Tuning a minibinder against a bacterial protease domain

The target was a bacterial protein annotated as containing a putative ATP-dependent zinc protease domain. The site combined a nonpolar stretch of helix and strand with an exposed tyrosine and several basic side chains, and the binder lay across it as two helices joined by a loop, 74 residues in all. All structures and binding effects here came from computation, not experiment.

Target sequence: MASQLNELKIIGRLERVHFPEWNLTNINAKVDTGAYTSSLHCHHIQPFDRDGERYVKFNLLDPSHDTYIDDKFELPICRTKTVKSSNGSTEERYVVETRVELFGETIKAKFSLTDRSEMRYPVLLGRKLLNGRFLVDVSQKYISQEIEEKKI

Starting binder: SSEEEEDEEEDERELQRLIQQYQQIQQQMNQLIDQMDQQEEELGLDPTEEQEEEFQRLFDEEQVVLREILARLQ

Structure prediction before any mutation:
């Protein structure tokens, strides 16, 4: 047990993450302890069928610029989440799974896809991802980059 | 001094109590994660509001316990 606690890391309110399966690095992420499931801010979210399975394709926002990332990504849909808005209408959101790399650890995590302008960061890290891995310190940011630089 | 040694032993026991508390919280959260994962895989269901609220409570408690542990290790 003490060795597991020695591997717990402090995570800041903002970090940069990597998506090795998409060859993306240094993507801005905000820690969101008020959410269970992590989220990806996406555009052009479109479901399609491939070989009897449901897939979704989408574009991520470019975290370094005002433009989104030009590449399209395709992933199987793990589940569909129905969200009820304040006006009584419902909308469908897709949950996908991919590997994210943070603090030298590769984490297989689920992400809800959202196309909402109020989401200012391309990635929100939810409690399921944070649990058992991180102590959150809202006074700090970009701690993971310091650790990555020491590995060089 | 023997008083300093007794204080250090008491601090170590308190640290062990906090670690056990962390382990208990983790066990509860892992059980809830397993329930939510199973209902997603088998039924396609999202976590219920009650499940999300319970997980939030446990997560917040865990963060408090972890901060107390960290303070004692420094």
């Amino acid at each position: 047990m003490a060795s597991q606690l020695n591997e717990l890391k402090i995570i800041g309110r903002l970090e940069r993450v990597h998506f090795p399966e998409w060859n993306l690095t240094n993507i801005n992420a905000k820690v969101d302890t008020g959410a269970y499931t992590s989220s990806l801010h996406c555009h052009h979210i479109q479901p399609f069928d491939r070989d009897g399975e449901r897939y979704v394709k989408f574009n991520l926002l470019d975290p370094s610029h005002d433009t989104y990332i030009d590449d399209k990504f395709e992933l199987p849909i793990c589940r569909t989440k129905t969200v009820k808005s304040s006006n009584g209408s419902t909308e469908e959101r897709y949950v996908v799974e991919t590997r994210v790399e943070l603090f030298g650890e590769t984490i297989k995590a689920k992400f809800s896809l959202t196309d909402r302008s109020e989401m200012r960061y391309p990635v929100l890290l939810g409690r399921k991802l944070l649990n058992g891995r991180f102590l959150v310190d809202v006074s700090q940011k970009y701690i993971s980059q310091e650790i990555e630089e020491k590995k060089i | 001094s023997s008083e300093e040694e007794e204080d250090e032993e008491e601090d170590e026991r308190e640290l062990q109590r906090l670690i056990q508390q962390y382990q208990q919280i983790q066990q509860q959260m892992n059980q809830l994660i397993d329930q939510m994962d199973q209902q997603e895989e088998e039924l396609g269901l999202d976590p219920t509001e009650e499940q999300e609220e319970e997980f939030q409570r446990l997560f917040d408690e865990e963060q408090v316990v972890l901060r107390e542990i960290l303070a004692r290790l420094q």

Each mutant was built on the template, the best design up to that point, and compared with it. Binder residues are spelled out, while three-letter names such as Tyr36 always belong to the target.

The first mutant changed glutamine 23 to alanine and phenylalanine 55 to leucine. Predicted binding was reduced, and no reliable pose emerged. The glutamine, in the first helix, had rested on Met1, and the phenylalanine, in the second, on Tyr36, Arg127 and Asn131. Losing the broad ring may have mattered, but the new contacts could not be read.

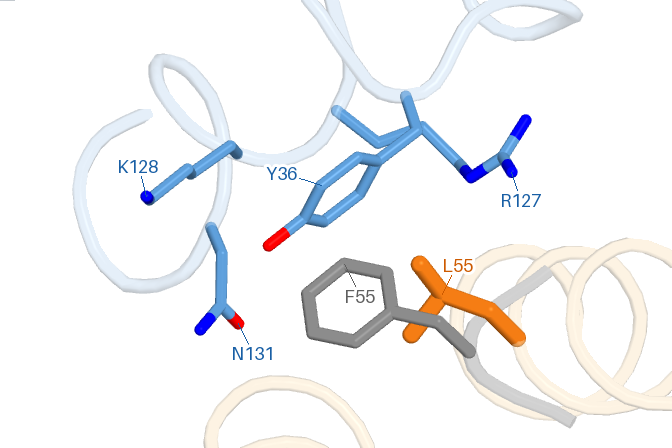
Phenylalanine 55 to leucine near Tyr36, Arg127 and Asn131, with the old side chain gray, the new one orange and target residues blue. Here and below, any dashes link polar atoms that lie close in one sampled model; the text goes by what most predictions agree on, which may be fewer bonds.

Glutamate 41 to aspartate, together with glutamine 56 to alanine, was expected to enhance affinity. Position 41, previously without a steady partner, now grazed Lys110. Alanine gave up the glutamine's hydrogen bonds to Arg127 and the Thr33 backbone but still lay against Arg127, while glutamate 52 gained contact with Tyr36. Perhaps a small side chain let the second helix settle better. This mutant became the template.

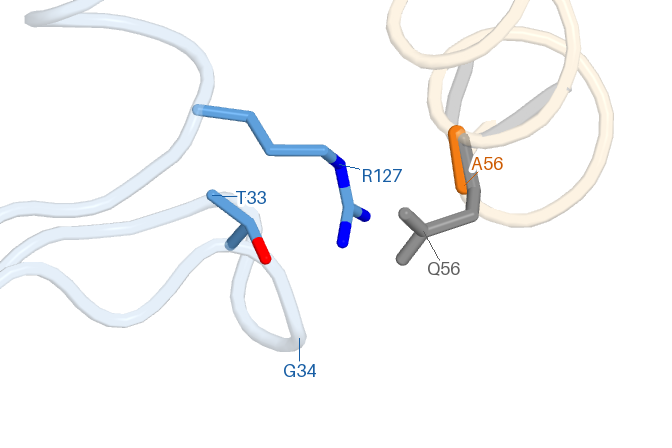
Glutamine 56 to alanine beside Thr33, Gly34 and Arg127.

Changing tyrosine 22 to tryptophan and methionine 29 to serine, both in the first helix, improved predicted binding. The tyrosine had covered Leu5, whereas the larger indole also reached Gln4 and Leu8, plausibly burying more nonpolar surface. Serine kept only a trace of methionine's contact with Asn131. Elsewhere, glutamate 62 gained a hydrogen bond to the Gly132 backbone, and proline 47 and glutamate 52 slipped off Tyr36. Both mutations were carried forward.

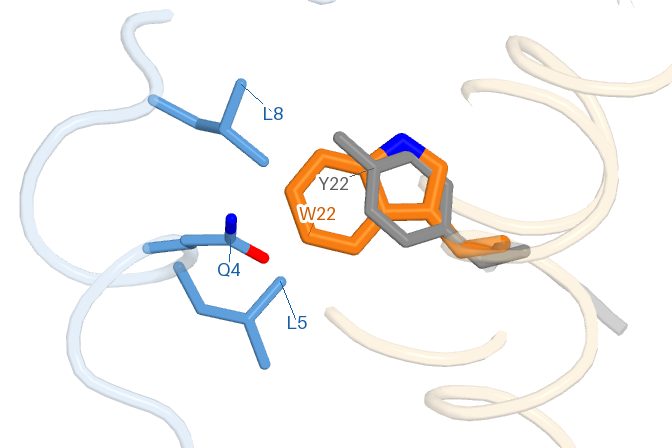
Tyrosine 22 to tryptophan with Gln4, Leu5 and Leu8.

With glutamate 40 to aspartate and leucine 66 to alanine, the design was expected to be a much weaker binder. The shorter acid kept its salt bridge to Arg79 and added one to Lys81, although aspartate 46 lost its packing there. Alanine, in the second helix, scarcely reached Leu8, where leucine had fitted. That lost hydrophobic contact seemed the likelier cause.

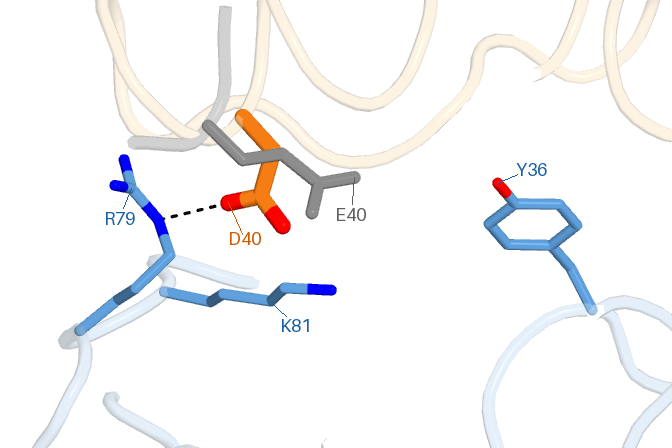
Glutamate 40 to aspartate near Tyr36, Arg79 and Lys81.

Proline 47 to leucine and glutamate 62 to serine were together predicted to strengthen binding. In the loop, proline had only brushed Arg79, but leucine settled against Tyr36, a good nonpolar partner. Serine surrendered the hydrogen bond to Gly132, while glutamate 52 regained a backbone hydrogen bond with Arg127. Covering the tyrosine may have outweighed the loss, and this became the new template.

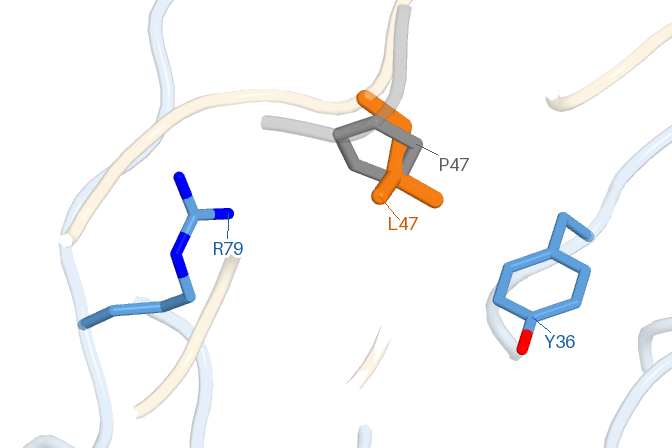
Proline 47 to leucine near Tyr36 and Arg79.

Next came glutamate 52 to glutamine and glutamine 63 to tryptophan, which sharply reduced predicted binding. Position 52 kept its backbone bond. Glutamine 63, in the second helix, had hydrogen-bonded to the backbone of Phe134 and Val136, and tryptophan merely leaned on Leu135. Arginine 67 also lost its bond to Val136. An indole apparently could not replace an amide, which both donates and accepts hydrogen bonds.

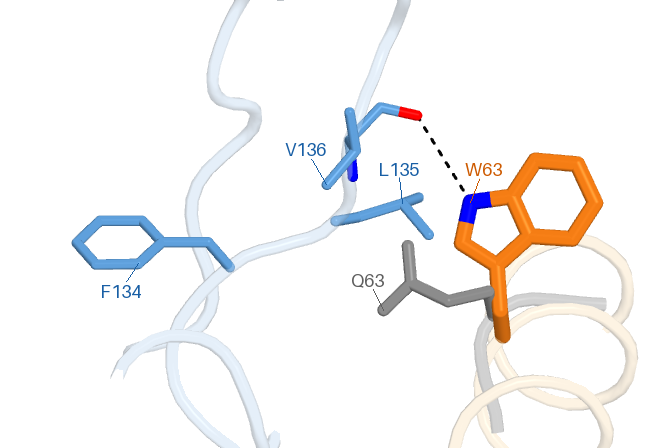
Glutamine 63 to tryptophan against Phe134, Leu135 and Val136.

Glutamine 35 to glutamate, paired with leucine 70 to methionine, left predicted binding essentially unchanged. Position 35 had no steady partner in either form. Near the binder's end, methionine lay against Leu135, which leucine had only skimmed, but the template stayed.

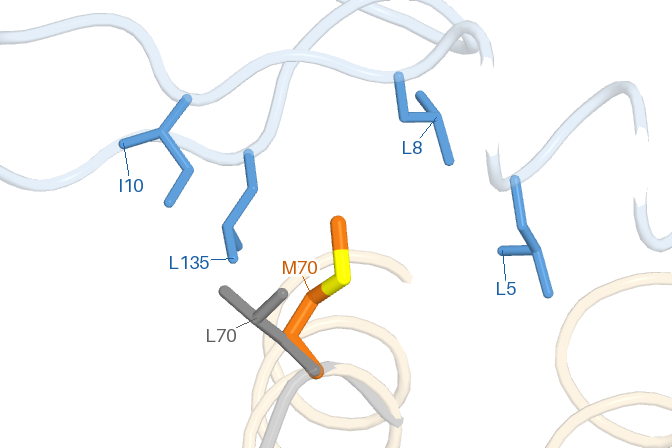
Leucine 70 to methionine among Leu5, Leu8, Ile10 and Leu135.

Leucine 47 to methionine with glutamine 63 to arginine was expected to hurt badly. Methionine still covered Tyr36. Arginine, whose side chain donates hydrogen bonds but does not accept them, touched Leu135 without bonding to the strand's backbone, probably the main cost. Glutamate 52 and alanine 56 also lost their hold on Arg127.

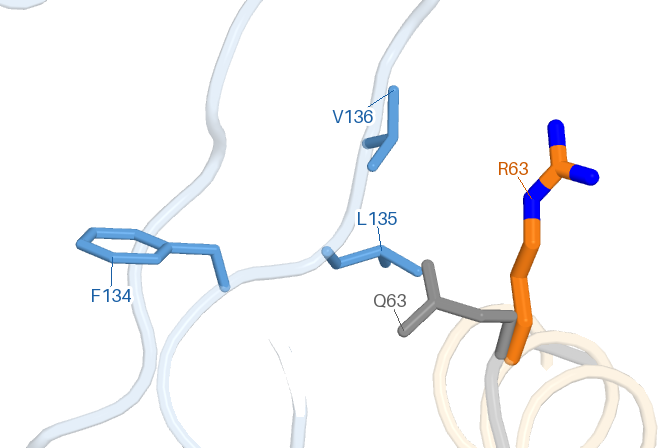
Glutamine 63 to arginine alongside Phe134, Leu135 and Val136.

The mutant carrying isoleucine 33 to tyrosine and leucine 47 to arginine was expected to be a weaker binder. Tyrosine reached from the first helix onto Lys128, which isoleucine had hardly met. Arginine kept the Tyr36 contact and hydrogen-bonded to Thr37, but brought positive charge close to Lys81. Repulsion may have outweighed the additions.

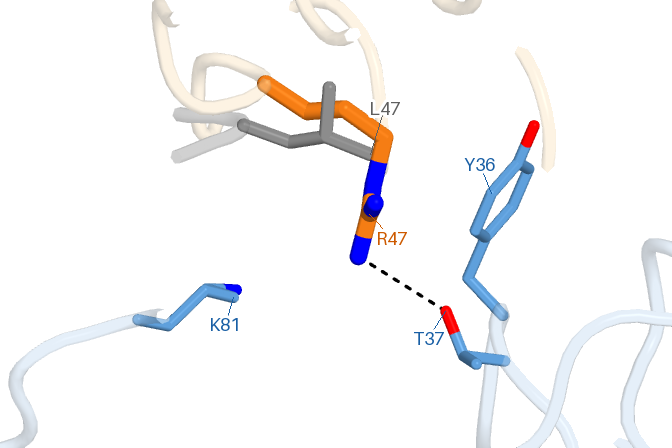
Leucine 47 to arginine near Tyr36, Thr37 and Lys81.

Phenylalanine 55 to leucine returned, now with leucine 70 to proline, and predicted binding was reduced. Leucine held Tyr36 but no longer spanned Arg127 and Asn131, although asparagine 30 and isoleucine 33 picked up Asn131. Proline made no steady contact and tends to disrupt helices, so either mutation could have been responsible.

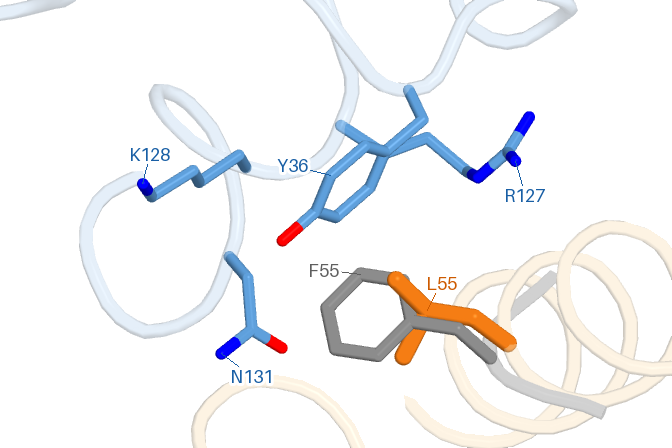
Phenylalanine 55 to leucine amid Tyr36, Arg127, Lys128 and Asn131.

For isoleucine 19 to threonine plus arginine 67 to threonine, predicted binding hardly moved. Position 19, in the first helix, still rested on Leu5. Position 67 lost its hydrogen bond to Val136 and most of its contact with Leu135, while glutamine 26 gained a bond to Asn131. The arginine therefore looked dispensable, though the template was retained.

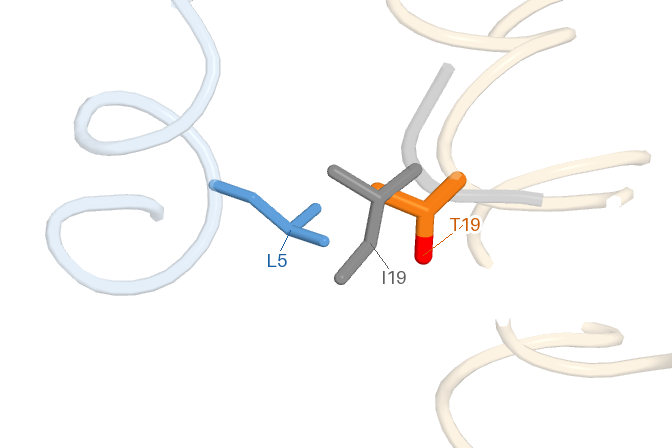
Isoleucine 19 to threonine next to Leu5.

Aspartate 7 to threonine and glutamine 23 to glutamate made no real difference to predicted affinity. Position 7 stayed clear of the target, and the glutamate just reached Met1 and Ala2, where glutamine had no stable contact. Both seemed peripheral.

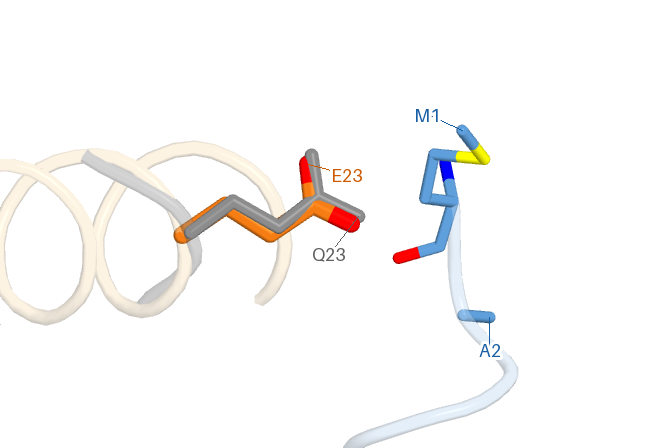
Glutamine 23 to glutamate by Met1 and Ala2.

Mutating phenylalanine 59 to lysine and leucine 66 to tyrosine was predicted to weaken binding greatly, and the pose became uncertain. The phenylalanine had nestled among Thr33, Arg127, Leu130 and Asn131, and the leucine against Leu8 and Leu135. A positive charge beside Arg127 or a bulky ring between the leucines could each have spoiled the fit.

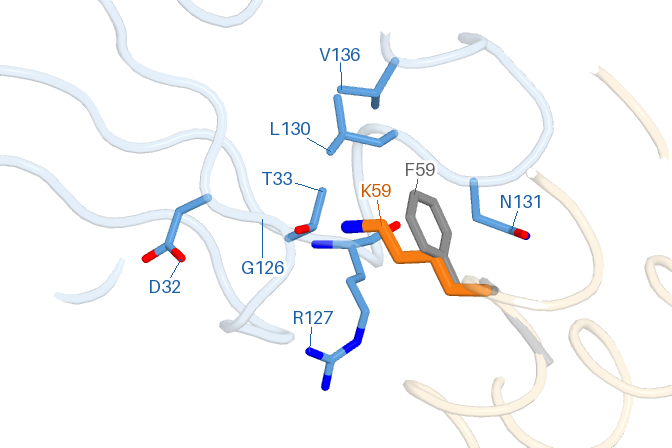
Phenylalanine 59 to lysine, overlaid on the template's pose, with Thr33, Arg127, Leu130 and Asn131.

Isoleucine 33 to leucine, combined with glutamine 63 to leucine, was expected to reduce affinity. Position 33 gained packing on Tyr36. Leucine 63 kept the Leu135 contact but had no polar group for the strand's backbone. Like tryptophan and arginine, it lost those hydrogen bonds, which suggested a shared cause.

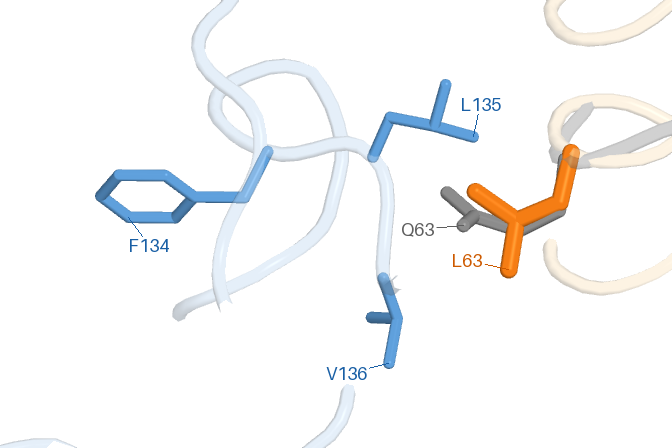
Glutamine 63 to leucine facing Phe134, Leu135 and Val136.

When isoleucine 19 to threonine was joined by glutamate 52 to arginine, predicted binding was about the same. Threonine again sat on Leu5. Position 52 bonded to Arg127 through its own backbone, which may explain why even a charge reversal was tolerated.

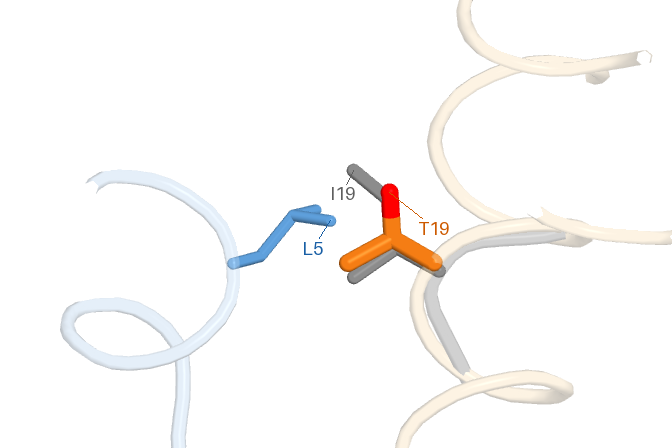
Isoleucine 19 to threonine against Leu5.

Glutamine 23 to histidine and leucine 70 to valine were expected neither to help nor to hurt. Histidine settled on Met1 and valine on Leu135, firming up absent or faint contacts. These edges of the site seemed to offer little.

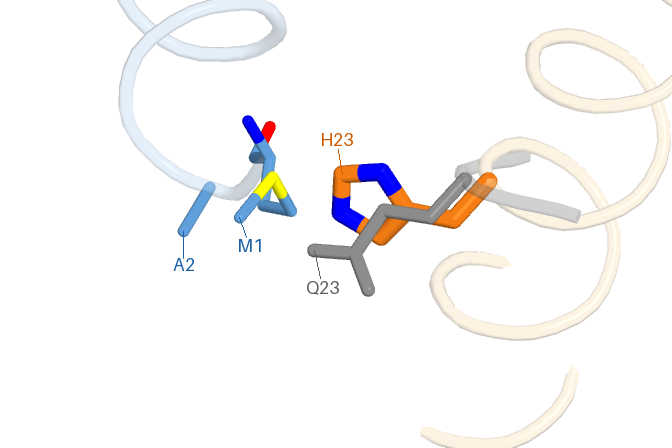
Glutamine 23 to histidine near Met1 and Ala2.

Glutamine 26 to asparagine with alanine 56 to phenylalanine was predicted to weaken binding. Asparagine traded faint contacts with Asn131 and Gly132 for one with Gln4. The new ring spread over Gly34, Ala35, Tyr36 and Arg127, and aspartate 60 formed a salt bridge to Arg127. However, phenylalanine 59 left Thr33, and the backbone bond to Arg127 shifted from position 52 to 56. The bulk may have unseated the helix.

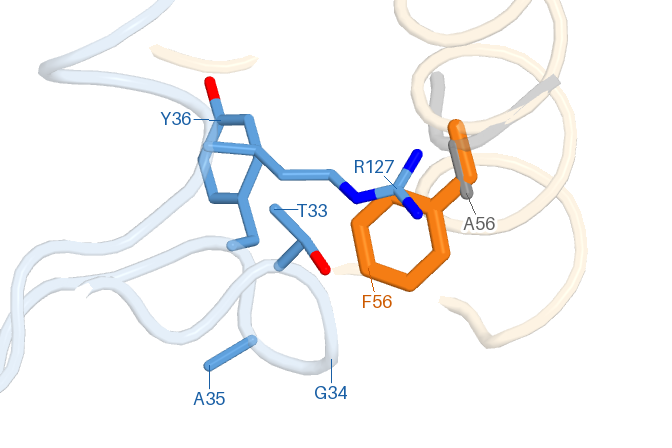
Alanine 56 to phenylalanine with Thr33, Gly34, Ala35, Tyr36 and Arg127.

Glutamate 5 to glycine and glutamate 14 to isoleucine left predicted affinity where it was. Both lay early in the first helix, with no steady target contact before or after.

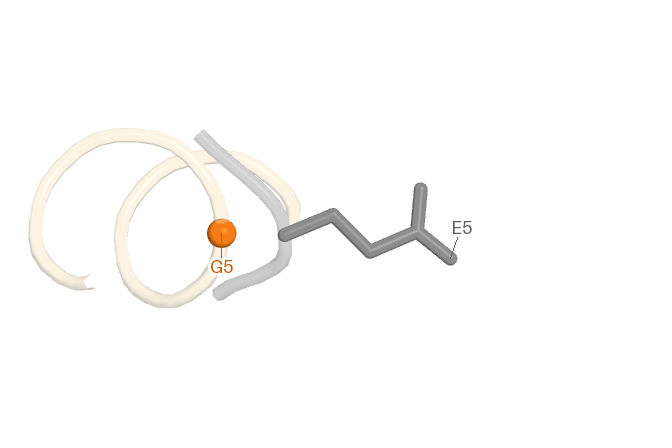
Glutamate 5 to glycine, with no target residue close enough to draw.

Glutamine 26 to phenylalanine and alanine 56 to valine greatly reduced predicted binding. The ring gained packing on Gln4 and Gly132, and valine still met Arg127, but glutamate 52 again lost its backbone bond there. Branched valine suits a helix less well than alanine, though the contacts did not clearly explain so large a drop.

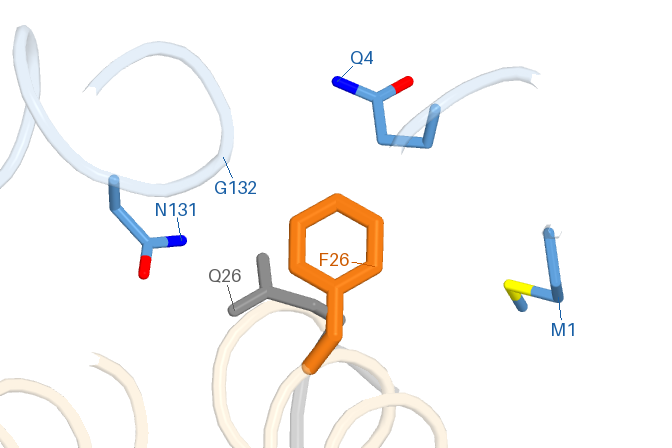
Glutamine 26 to phenylalanine among Met1, Gln4, Asn131 and Gly132.

The best design therefore carried tyrosine 22 to tryptophan, methionine 29 to serine, glutamate 41 to aspartate, proline 47 to leucine, glutamine 56 to alanine and glutamate 62 to serine. It was expected to be a much stronger binder than the starting design, and its interface was predicted with confidence.

Final binder: SSEEEEDEEEDERELQRLIQQWQQIQQQSNQLIDQMDQQEDELGLDLTEEQEEEFARLFDESQVVLREILARLQ

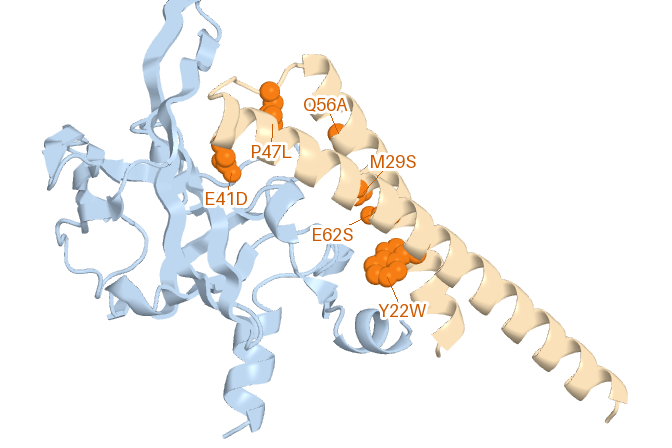
The final complex, with the target pale blue, the binder pale orange and side chains that differ from the start as orange spheres.

Because mutations came in pairs, the lessons for single positions remained inferences. The predictions favored a nonpolar core, with tryptophan 22 and leucine 66 covering Leu5, Leu8 and Leu135 between them, phenylalanines 55 and 59 around Arg127 and Asn131, and leucine 47 on Tyr36. They favored glutamine at 63 to pair with the backbone of Phe134 and Val136, and a small alanine at 56. Acids at 37, 40, 41 and 46 complemented Lys128, Arg79 and Lys110, while positions 19, 23, 52, 67 and 70 allowed some variety. The predictions argued against replacing the amide at 63, enlarging 56, shrinking 55, moving away from leucine at 66, or putting positive charge near Lys81 or at position 59.